Side-chain substitutions in a minibinder against YdfG

The target was the bacterial NADP-dependent 3-hydroxy acid dehydrogenase YdfG.

Target sequence: MASRQTTHWLITGVSSGFGRILAQAALARGDSVVGTLRRTSQISEFEALAPGRAHGVQLDVTDAECIDPAVTKSIAALGHIDILVNNAGYGLFGAIEEATAQELQQVMDTNFTGPLRLIQAVLPHMRARKQGHIINFSSLAGMIGMPGVGLYCSAKFALEGMSESLAKELAPFGIEVTLIEPGGFRTNFASSSLAIVANPIAAYDATPAGQTRKHISGYAGHEPGDPVKGMQAILDMLDAPKAPLRLVLGADAVAAIRGKLGQVRAEIDSWESTSVATAFA

Starting binder sequence: MKSLSEILKSLDPFELQFFMFEMFDKAVDKGHDVDEFTLAFYKVFIEYSKYVDNGDEENIKKMEEILEKFL

Structure prediction before any mutation:
Amino acid sequence: MASRQTTHWLITGVSSGFGRILAQAALARGDSVVGTLRRTSQISEFEALAPGRAHGVQLDVTDAECIDPAVTKSIAALGHIDILVNNAGYGLFGAIEEATAQELQQVMDTNFTGPLRLIQAVLPHMRARKQGHIINFSSLAGMIGMPGVGLYCSAKFALEGMSESLAKELAPFGIEVTLIEPGGFRTNFASSSLAIVANPIAAYDATPAGQTRKHISGYAGHEPGDPVKGMQAILDMLDAPKAPLRLVLGADAVAAIRGKLGQVRAEIDSWESTSVATAFA
Amino acid sequence: MKSLSEILKSLDPFELQFFMFEMFDKAVDKGHDVDEFTLAFYKVFIEYSKYVDNGDEENIKKMEEILEKFL
Repeated sequence: MASRQTTHWLITGVSSGFGRILAQAALARGDSVVGTLRRTSQISEFEALAPGRAHGVQLDVTDAECIDPAVTKSIAALGHIDILVNNAGYGLFGAIEEATAQELQQVMDTNFTGPLRLIQAVLPHMRARKQGHIINFSSLAGMIGMPGVGLYCSAKFALEGMSESLAKELAPFGIEVTLIEPGGFRTNFASSSLAIVANPIAAYDATPAGQTRKHISGYAGHEPGDPVKGMQAILDMLDAPKAPLRLVLGADAVAAIRGKLGQVRAEIDSWESTSVATAFA
Repeated sequence: MKSLSEILKSLDPFELQFFMFEMFDKAVDKGHDVDEFTLAFYKVFIEYSKYVDNGDEENIKKMEEILEKFL
């Protein structure tokens, strides 16, 4: 029988958006999924998607004490974890100066530190099996700093750097790492995954940073990206002979990232003679 | 007054995103179908990505043609 083997997933943040859609797509393929949810009241609805194959675990990824127990429960429910998907996250909109210390801490903890802790907790298990795949949801904001989302970008840039190093570290163990870099997708839950700085500074209102926080509320719900097609692209990637380090999703993300890389290259080219003339000899 | 072609050629990737947001707000104000606008601008991103790579002014023309409906 040449049938596909069942894949065992741990996906964070499955109550809505990309996490819910990816979980549903994996379950529809016959896979088993542990999905994390922030509230215990959400578990039964998730498990009803595929009784016996969909399992809910309560987890706030910012709660360091809960990470190891959640991974232990996930392994017990699945038998093993083939794929960890770090999807839980949110956007923080405002100029860097406009964010409070609490807003900074929360965005870094949710979008970077939480995923890092989950990776650390899962890796002994994956290394012992000499197989696994870590999928980290980043963003075009993980490749490009943009005014009005700088702390969100910072968290995603940190995730990008960590993931790039991690991929090289894990290759000898047969464990893969992929960053997902979406642009604007219509997840219907963007308002619940967006935060705007509580203390806006009027001096920014007419600047690009202020205009970004002004525009995002009206744009939410009108994004051109289809999240069902986006999650299908992830499944297609997993069926390919070799997964990339980066899977960019959406023409807006492709355009933005390509343009940023061109700008960086042009700057390097423009200053190359200065840069290379810095050796002792 | 700069032509749309001149504006589009001058935009970097951040400026293109910001330009899209500004046109979105204007599309709302003018009563355009905003979902139609965002799908049209998705095609602008496709052409921009090609233009960044190849420098071909034909891609700028395509971007301009797409956006003229919403001006």

None of these binders was made or tested, so every structure and outcome below is a computed prediction.

1. The Y42->S variant was assessed for binding to the target, and it was predicted to bind far less strongly than the starting design. In the binder's third helix, Y42 had rested against target P224, G250 and A251 and formed a hydrogen bond with the backbone of A251. With serine there, the binder could not be placed reliably on the target. Serine keeps a hydroxyl, but it was probably too short to reach that backbone or cover the same surface. The starting design remained the current lead.

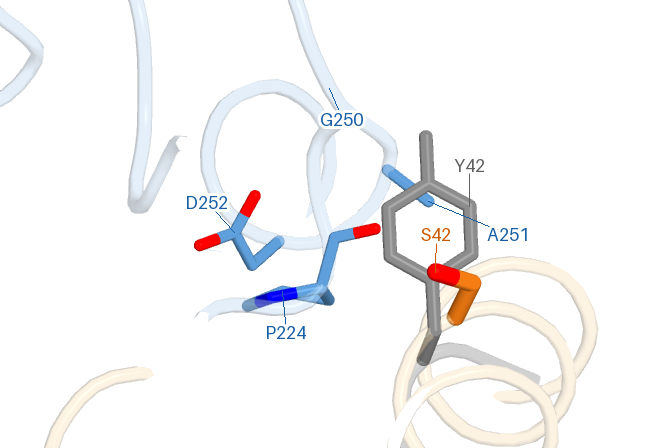
Binder substitution Y42->S, with the old side chain in gray, the new one in orange and target P224, G250, A251 and D252 in blue. These views use one predicted model apiece and draw its polar contacts as dashes; the text counts only contacts that most of the models share.

2. For P13->Q + F21->Y + Y48->F, the direction of predicted binding was sharply downward. In the binder's second helix, P13 had lain against target A256 and G259, and F21 against target H215 and Y219. Binder Y48, in the third helix, had only grazed target A255. The variant had no dependable bound structure and was dropped. A longer polar side chain at 13 or an added hydroxyl at 21 may have disturbed close packing, but the effects could not be separated.

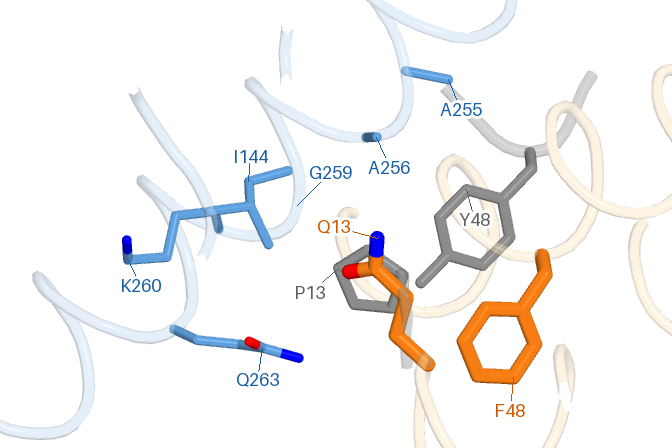
Binder substitutions P13->Q and Y48->F, with target I144, A255, A256, G259, K260 and Q263.

3. The short version for L39->K was that weaker binding was expected. Binder L39, in the third helix, had made a nonpolar contact with the ring of target P224. The variant's position on the target was uncertain, so the lysine's contacts were unknown. A charged, flexible side chain was plausibly a poorer partner for proline, and leucine stayed.

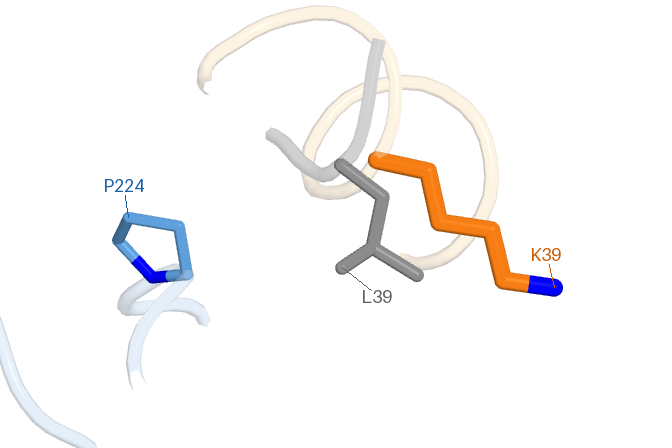
Binder substitution L39->K beside target P224.

4. When Q17->H was assessed, the variant was modelled as binding far more weakly than the current lead. Binder Q17, in the second helix, had only brushed target L140, D252 and A256, yet with histidine no convincing complex emerged. Such light contacts did not explain so large a loss, although a rigid ring may have fitted badly where a flexible amide had room. Glutamine was retained.

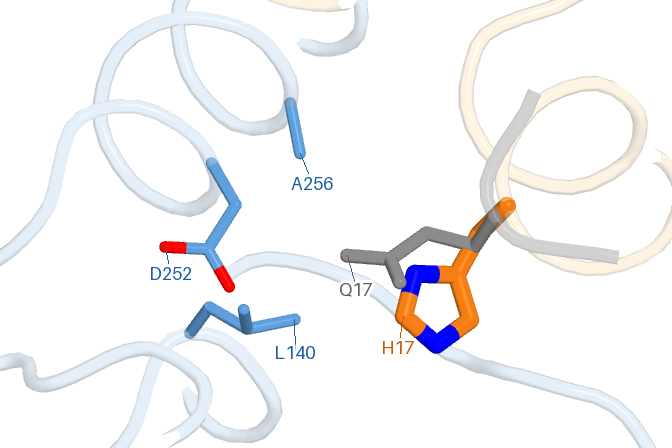
Binder substitution Q17->H, with target L140, D252 and A256.

5. For F45->Y, predicted binding moved upward. Binder F45, in the third helix, had sat against target A251, D252 and A255, and tyrosine met the same residues. The contacts therefore gave no clear reason for the gain. Possibly the ring preserved the packing while the hydroxyl suited the polar surroundings of target D252. This variant became the current lead.

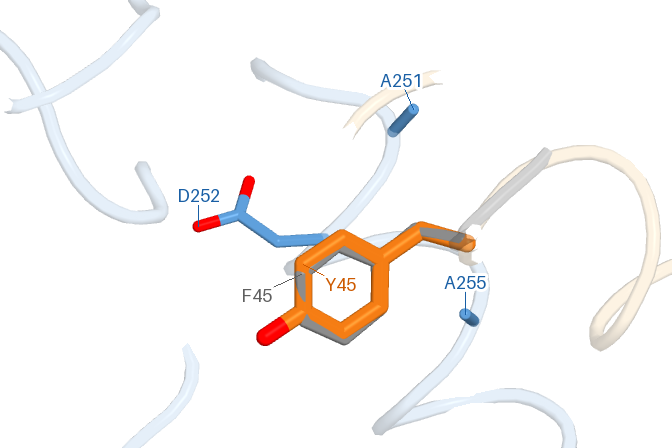
Binder substitution F45->Y, with target A251, D252 and A255.

6. In short, L11->K + V52->I was predicted to improve binding. In a binder loop, L11 had made no lasting contact with the target, whereas K11 lightly touched target G259 and Q263. In the binder's third helix, V52 had only skimmed target R258 and G259 in the current lead, whereas I52 settled against R258. The hydrogen bond from binder D12 to target Q263 was lost. The larger isoleucine may have helped by packing more fully against the arginine, but neither substitution was tried alone. Both were carried forward with Y45.

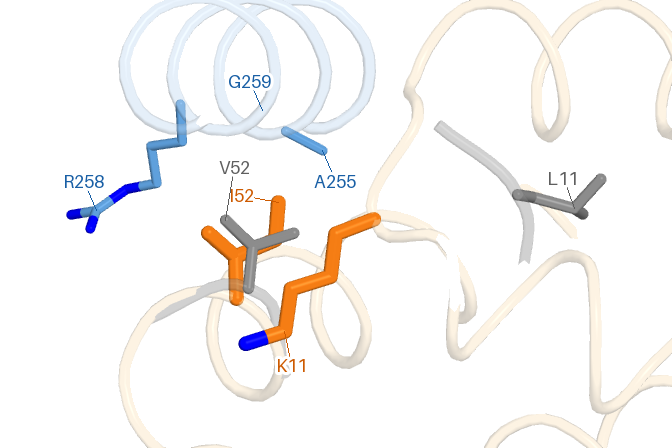
Binder substitutions V52->I and L11->K, with target A255, R258 and G259.

7. Assessed against the current lead, the F24->H + V34->P variant was predicted to bind less strongly. Binder F24, in the second helix, had spanned target G218, Y219 and H222, but histidine kept only the contact with Y219. At binder position 34, in the third helix, proline lay against target H222 as valine had. The lost contacts suggested that the smaller, more polar ring at 24 was the cost, though the pairing left this unproven. The variant was set aside.

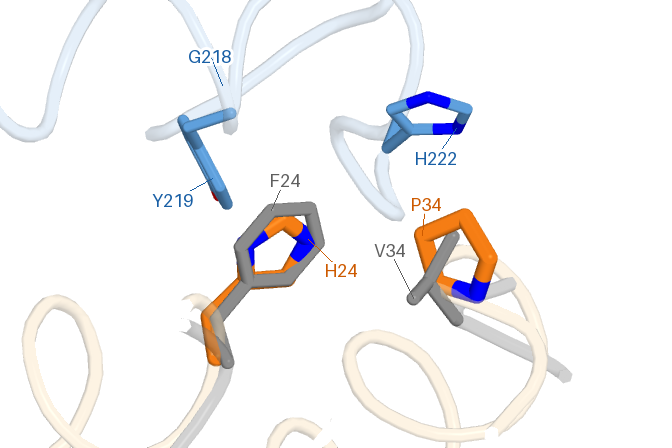
Binder substitutions F24->H and V34->P, with target G218, Y219 and H222.

8. For F18->M + T38->S, predicted binding showed no clear move in either direction. Binder F18, in the second helix, had contacted target P208 and Q211, and methionine kept only Q211. Binder T38, in the third helix, had nestled against target Y219, H222 and P224. Serine preserved its hydrogen bond to the backbone of target H222 and its contact with P224, but gave up the other packing. Binder I52 meanwhile gained a contact with target G259. The surviving hydrogen bond may explain why serine was tolerated. The current lead was unchanged.

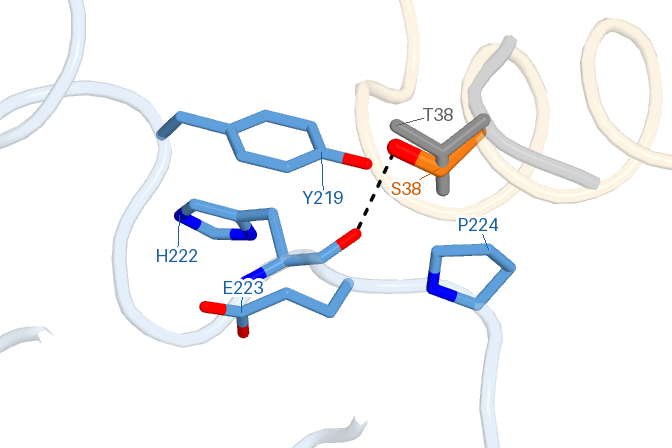
Binder substitution T38->S, with target Y219, H222, E223 and P224.

9. The short version for F18->M alone was that binding was expected to stay about the same. Where the binder's phenylalanine had leaned on target P208 and Q211, methionine made only glancing contact with P208, Q211 and T212. Since looser packing carried no evident cost, the aromatic ring probably contributed little. The variant did not replace the current lead.

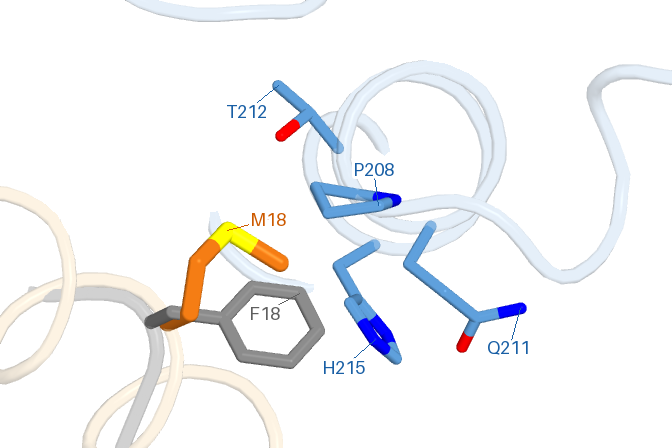
Binder substitution F18->M, with target P208, Q211, T212 and H215.

10. On assessment, F14->Q + Y42->R gave weaker predicted binding than the current lead. Binder F14, in the second helix, had lain against target P147 and P208. Glutamine instead touched target M146 and formed a hydrogen bond with the backbone of target G145. At binder position 42, arginine scarcely reached target P224 and A251 and lacked tyrosine's backbone hydrogen bond. Aromatic rings often pack well against proline, and both substitutions removed such a pairing. The result agreed with the serine variant in suggesting a need for tyrosine at 42, although position 14 may have shared the cost. Neither was kept.

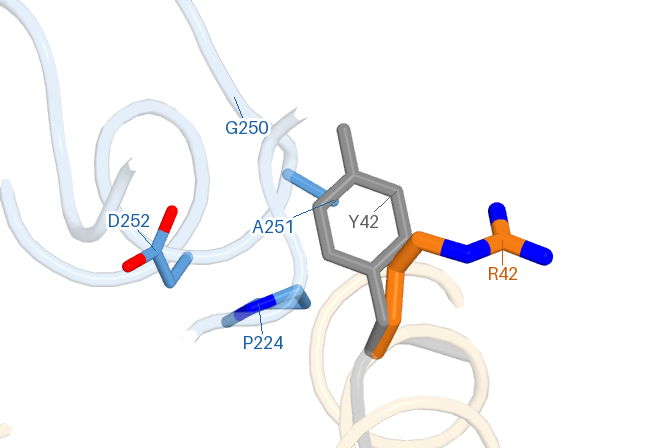
Binder substitution Y42->R, with target P224, G250, A251 and D252.

11. For F18->L, predicted binding stayed roughly level. The binder's leucine held the contact with target P208 and lost the one with Q211, while binder F14 picked up target M146. Like methionine, leucine seemed an adequate nonpolar replacement for the ring. The current lead stood.

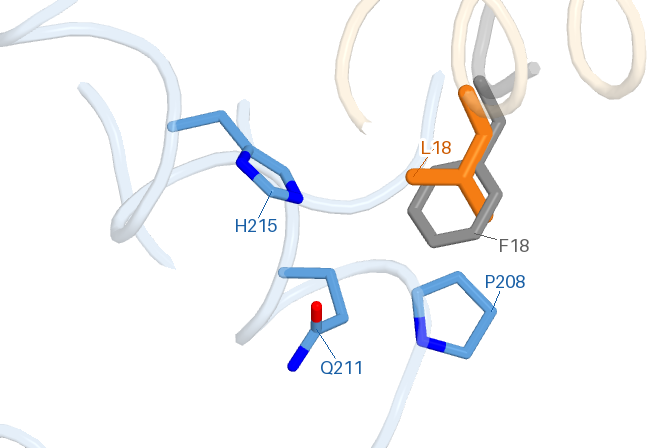
Binder substitution F18->L, with target P208, Q211 and H215.

12. In brief, F18->M + V34->P + S49->A was predicted to bind better. Binder M18 contacted target Q211 but not P208, and binder P34 took over valine's contact with target H222. In the binder's third helix, A49 stayed against target A255 but lost serine's hydrogen bond to target R258, while binder I52 gained target G259. F18->M had been neutral alone, which pointed toward the other substitutions or the combination. Alanine favors helices, and proline can be accommodated near the start of one, so a steadier third helix was one possible explanation. All three substitutions entered the current lead.

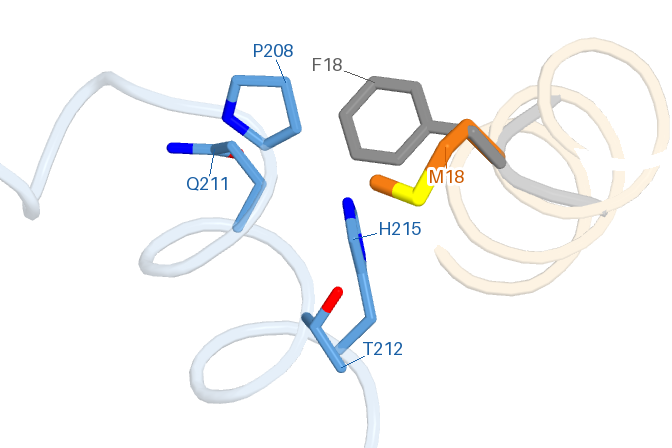
Binder substitution F18->M, shown alongside target P208, Q211, T212 and H215.

13. The K11->L + P34->F + Y45->F variant was assessed, and its computed binding was far weaker than that of the current lead. Binder K11 had grazed target G259 and Q263, binder P34 had met target H222, and binder Y45 had covered target A251, D252 and A255. No trustworthy bound arrangement was found for the variant. Two substitutions restored starting residues, one of them undoing the favorable F45->Y, and a bulky ring at 34 may also have crowded target H222. Their shares of the loss were unknown, and all were discarded.

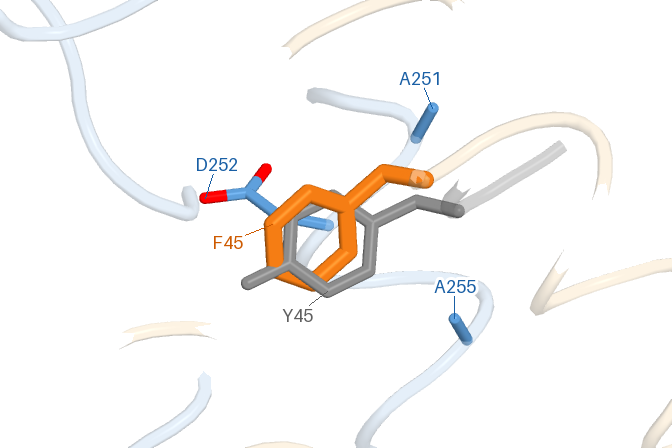
Binder substitution Y45->F, with target A251, D252 and A255.

14. For M20->L + P34->T, the direction of predicted binding was steeply downward. Binder M20, in the second helix, had pressed against target Y219, and binder P34 against target H222. The modelled complex was too uncertain to show new contacts. Branched leucine may have fitted poorly where flexible methionine had lain, or polar threonine may have suited position 34 less than valine or proline. Neither was examined alone, and neither was adopted.

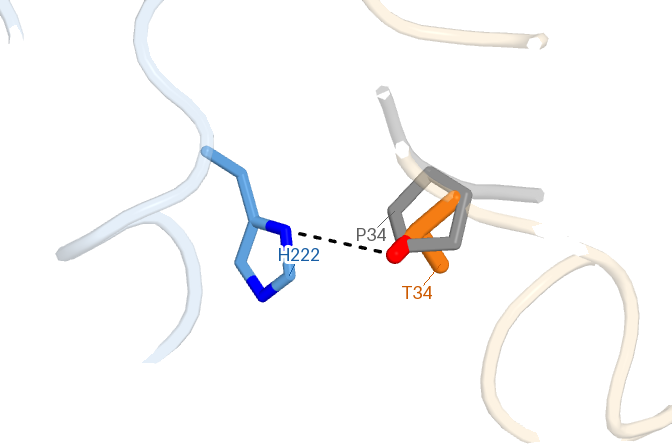
Binder substitution P34->T beside target H222.

The best design overall was variant 12, which carried L11->K + F18->M + V34->P + F45->Y + S49->A + V52->I. It was predicted to bind far better than the starting design, and its interface was modelled with confidence.

Final binder sequence: MKSLSEILKSKDPFELQMFMFEMFDKAVDKGHDPDEFTLAFYKVYIEYAKYIDNGDEENIKKMEEILEKFL

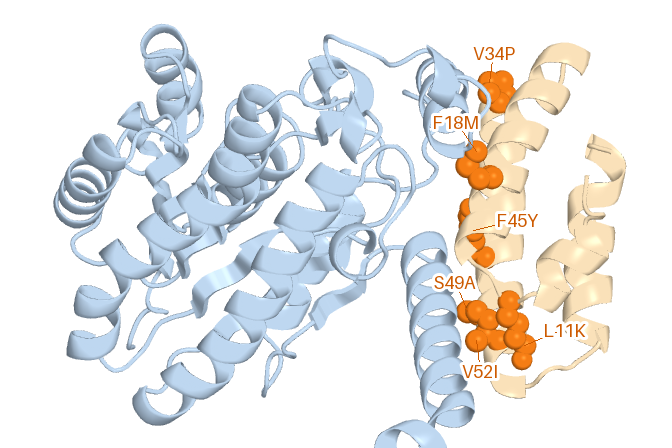
The whole final complex, with the target in pale blue, the binder in pale orange and the side chains that differ from the start as orange spheres.

The predictions favored a binder whose second and third helices laid largely nonpolar and aromatic side chains against YdfG. On the third helix, single substitutions supported tyrosine at 42, covering target P224 and bonding to the backbone of A251, leucine at 39 against target P224, and tyrosine over phenylalanine at 45, beside target D252. Proline at 34, alanine at 49 and isoleucine at 52 were favored only within combinations, as was lysine at loop position 11.

On the second helix, the favored design kept binder M20, F21 and F24 around target Y219, a compact P13 against target A256 and G259, and an aromatic F14 against target P147 and P208. Binder position 18 accepted phenylalanine, methionine or leucine. Polar links ran from binder D25 to target H215, binder D35 to target R186 and H222, binder T38 to the backbone of target H222, and binder D53 to target R258, though none was probed alone.

The predictions argued directly against serine at binder position 42, lysine at 39 and histidine at the lightly contacting position 17. With less certainty, because the substitutions came in groups, they also argued against replacing the aromatic residues at 14, 24 and 42 with more polar ones, disturbing P13, M20 or F21, and placing phenylalanine or threonine at 34.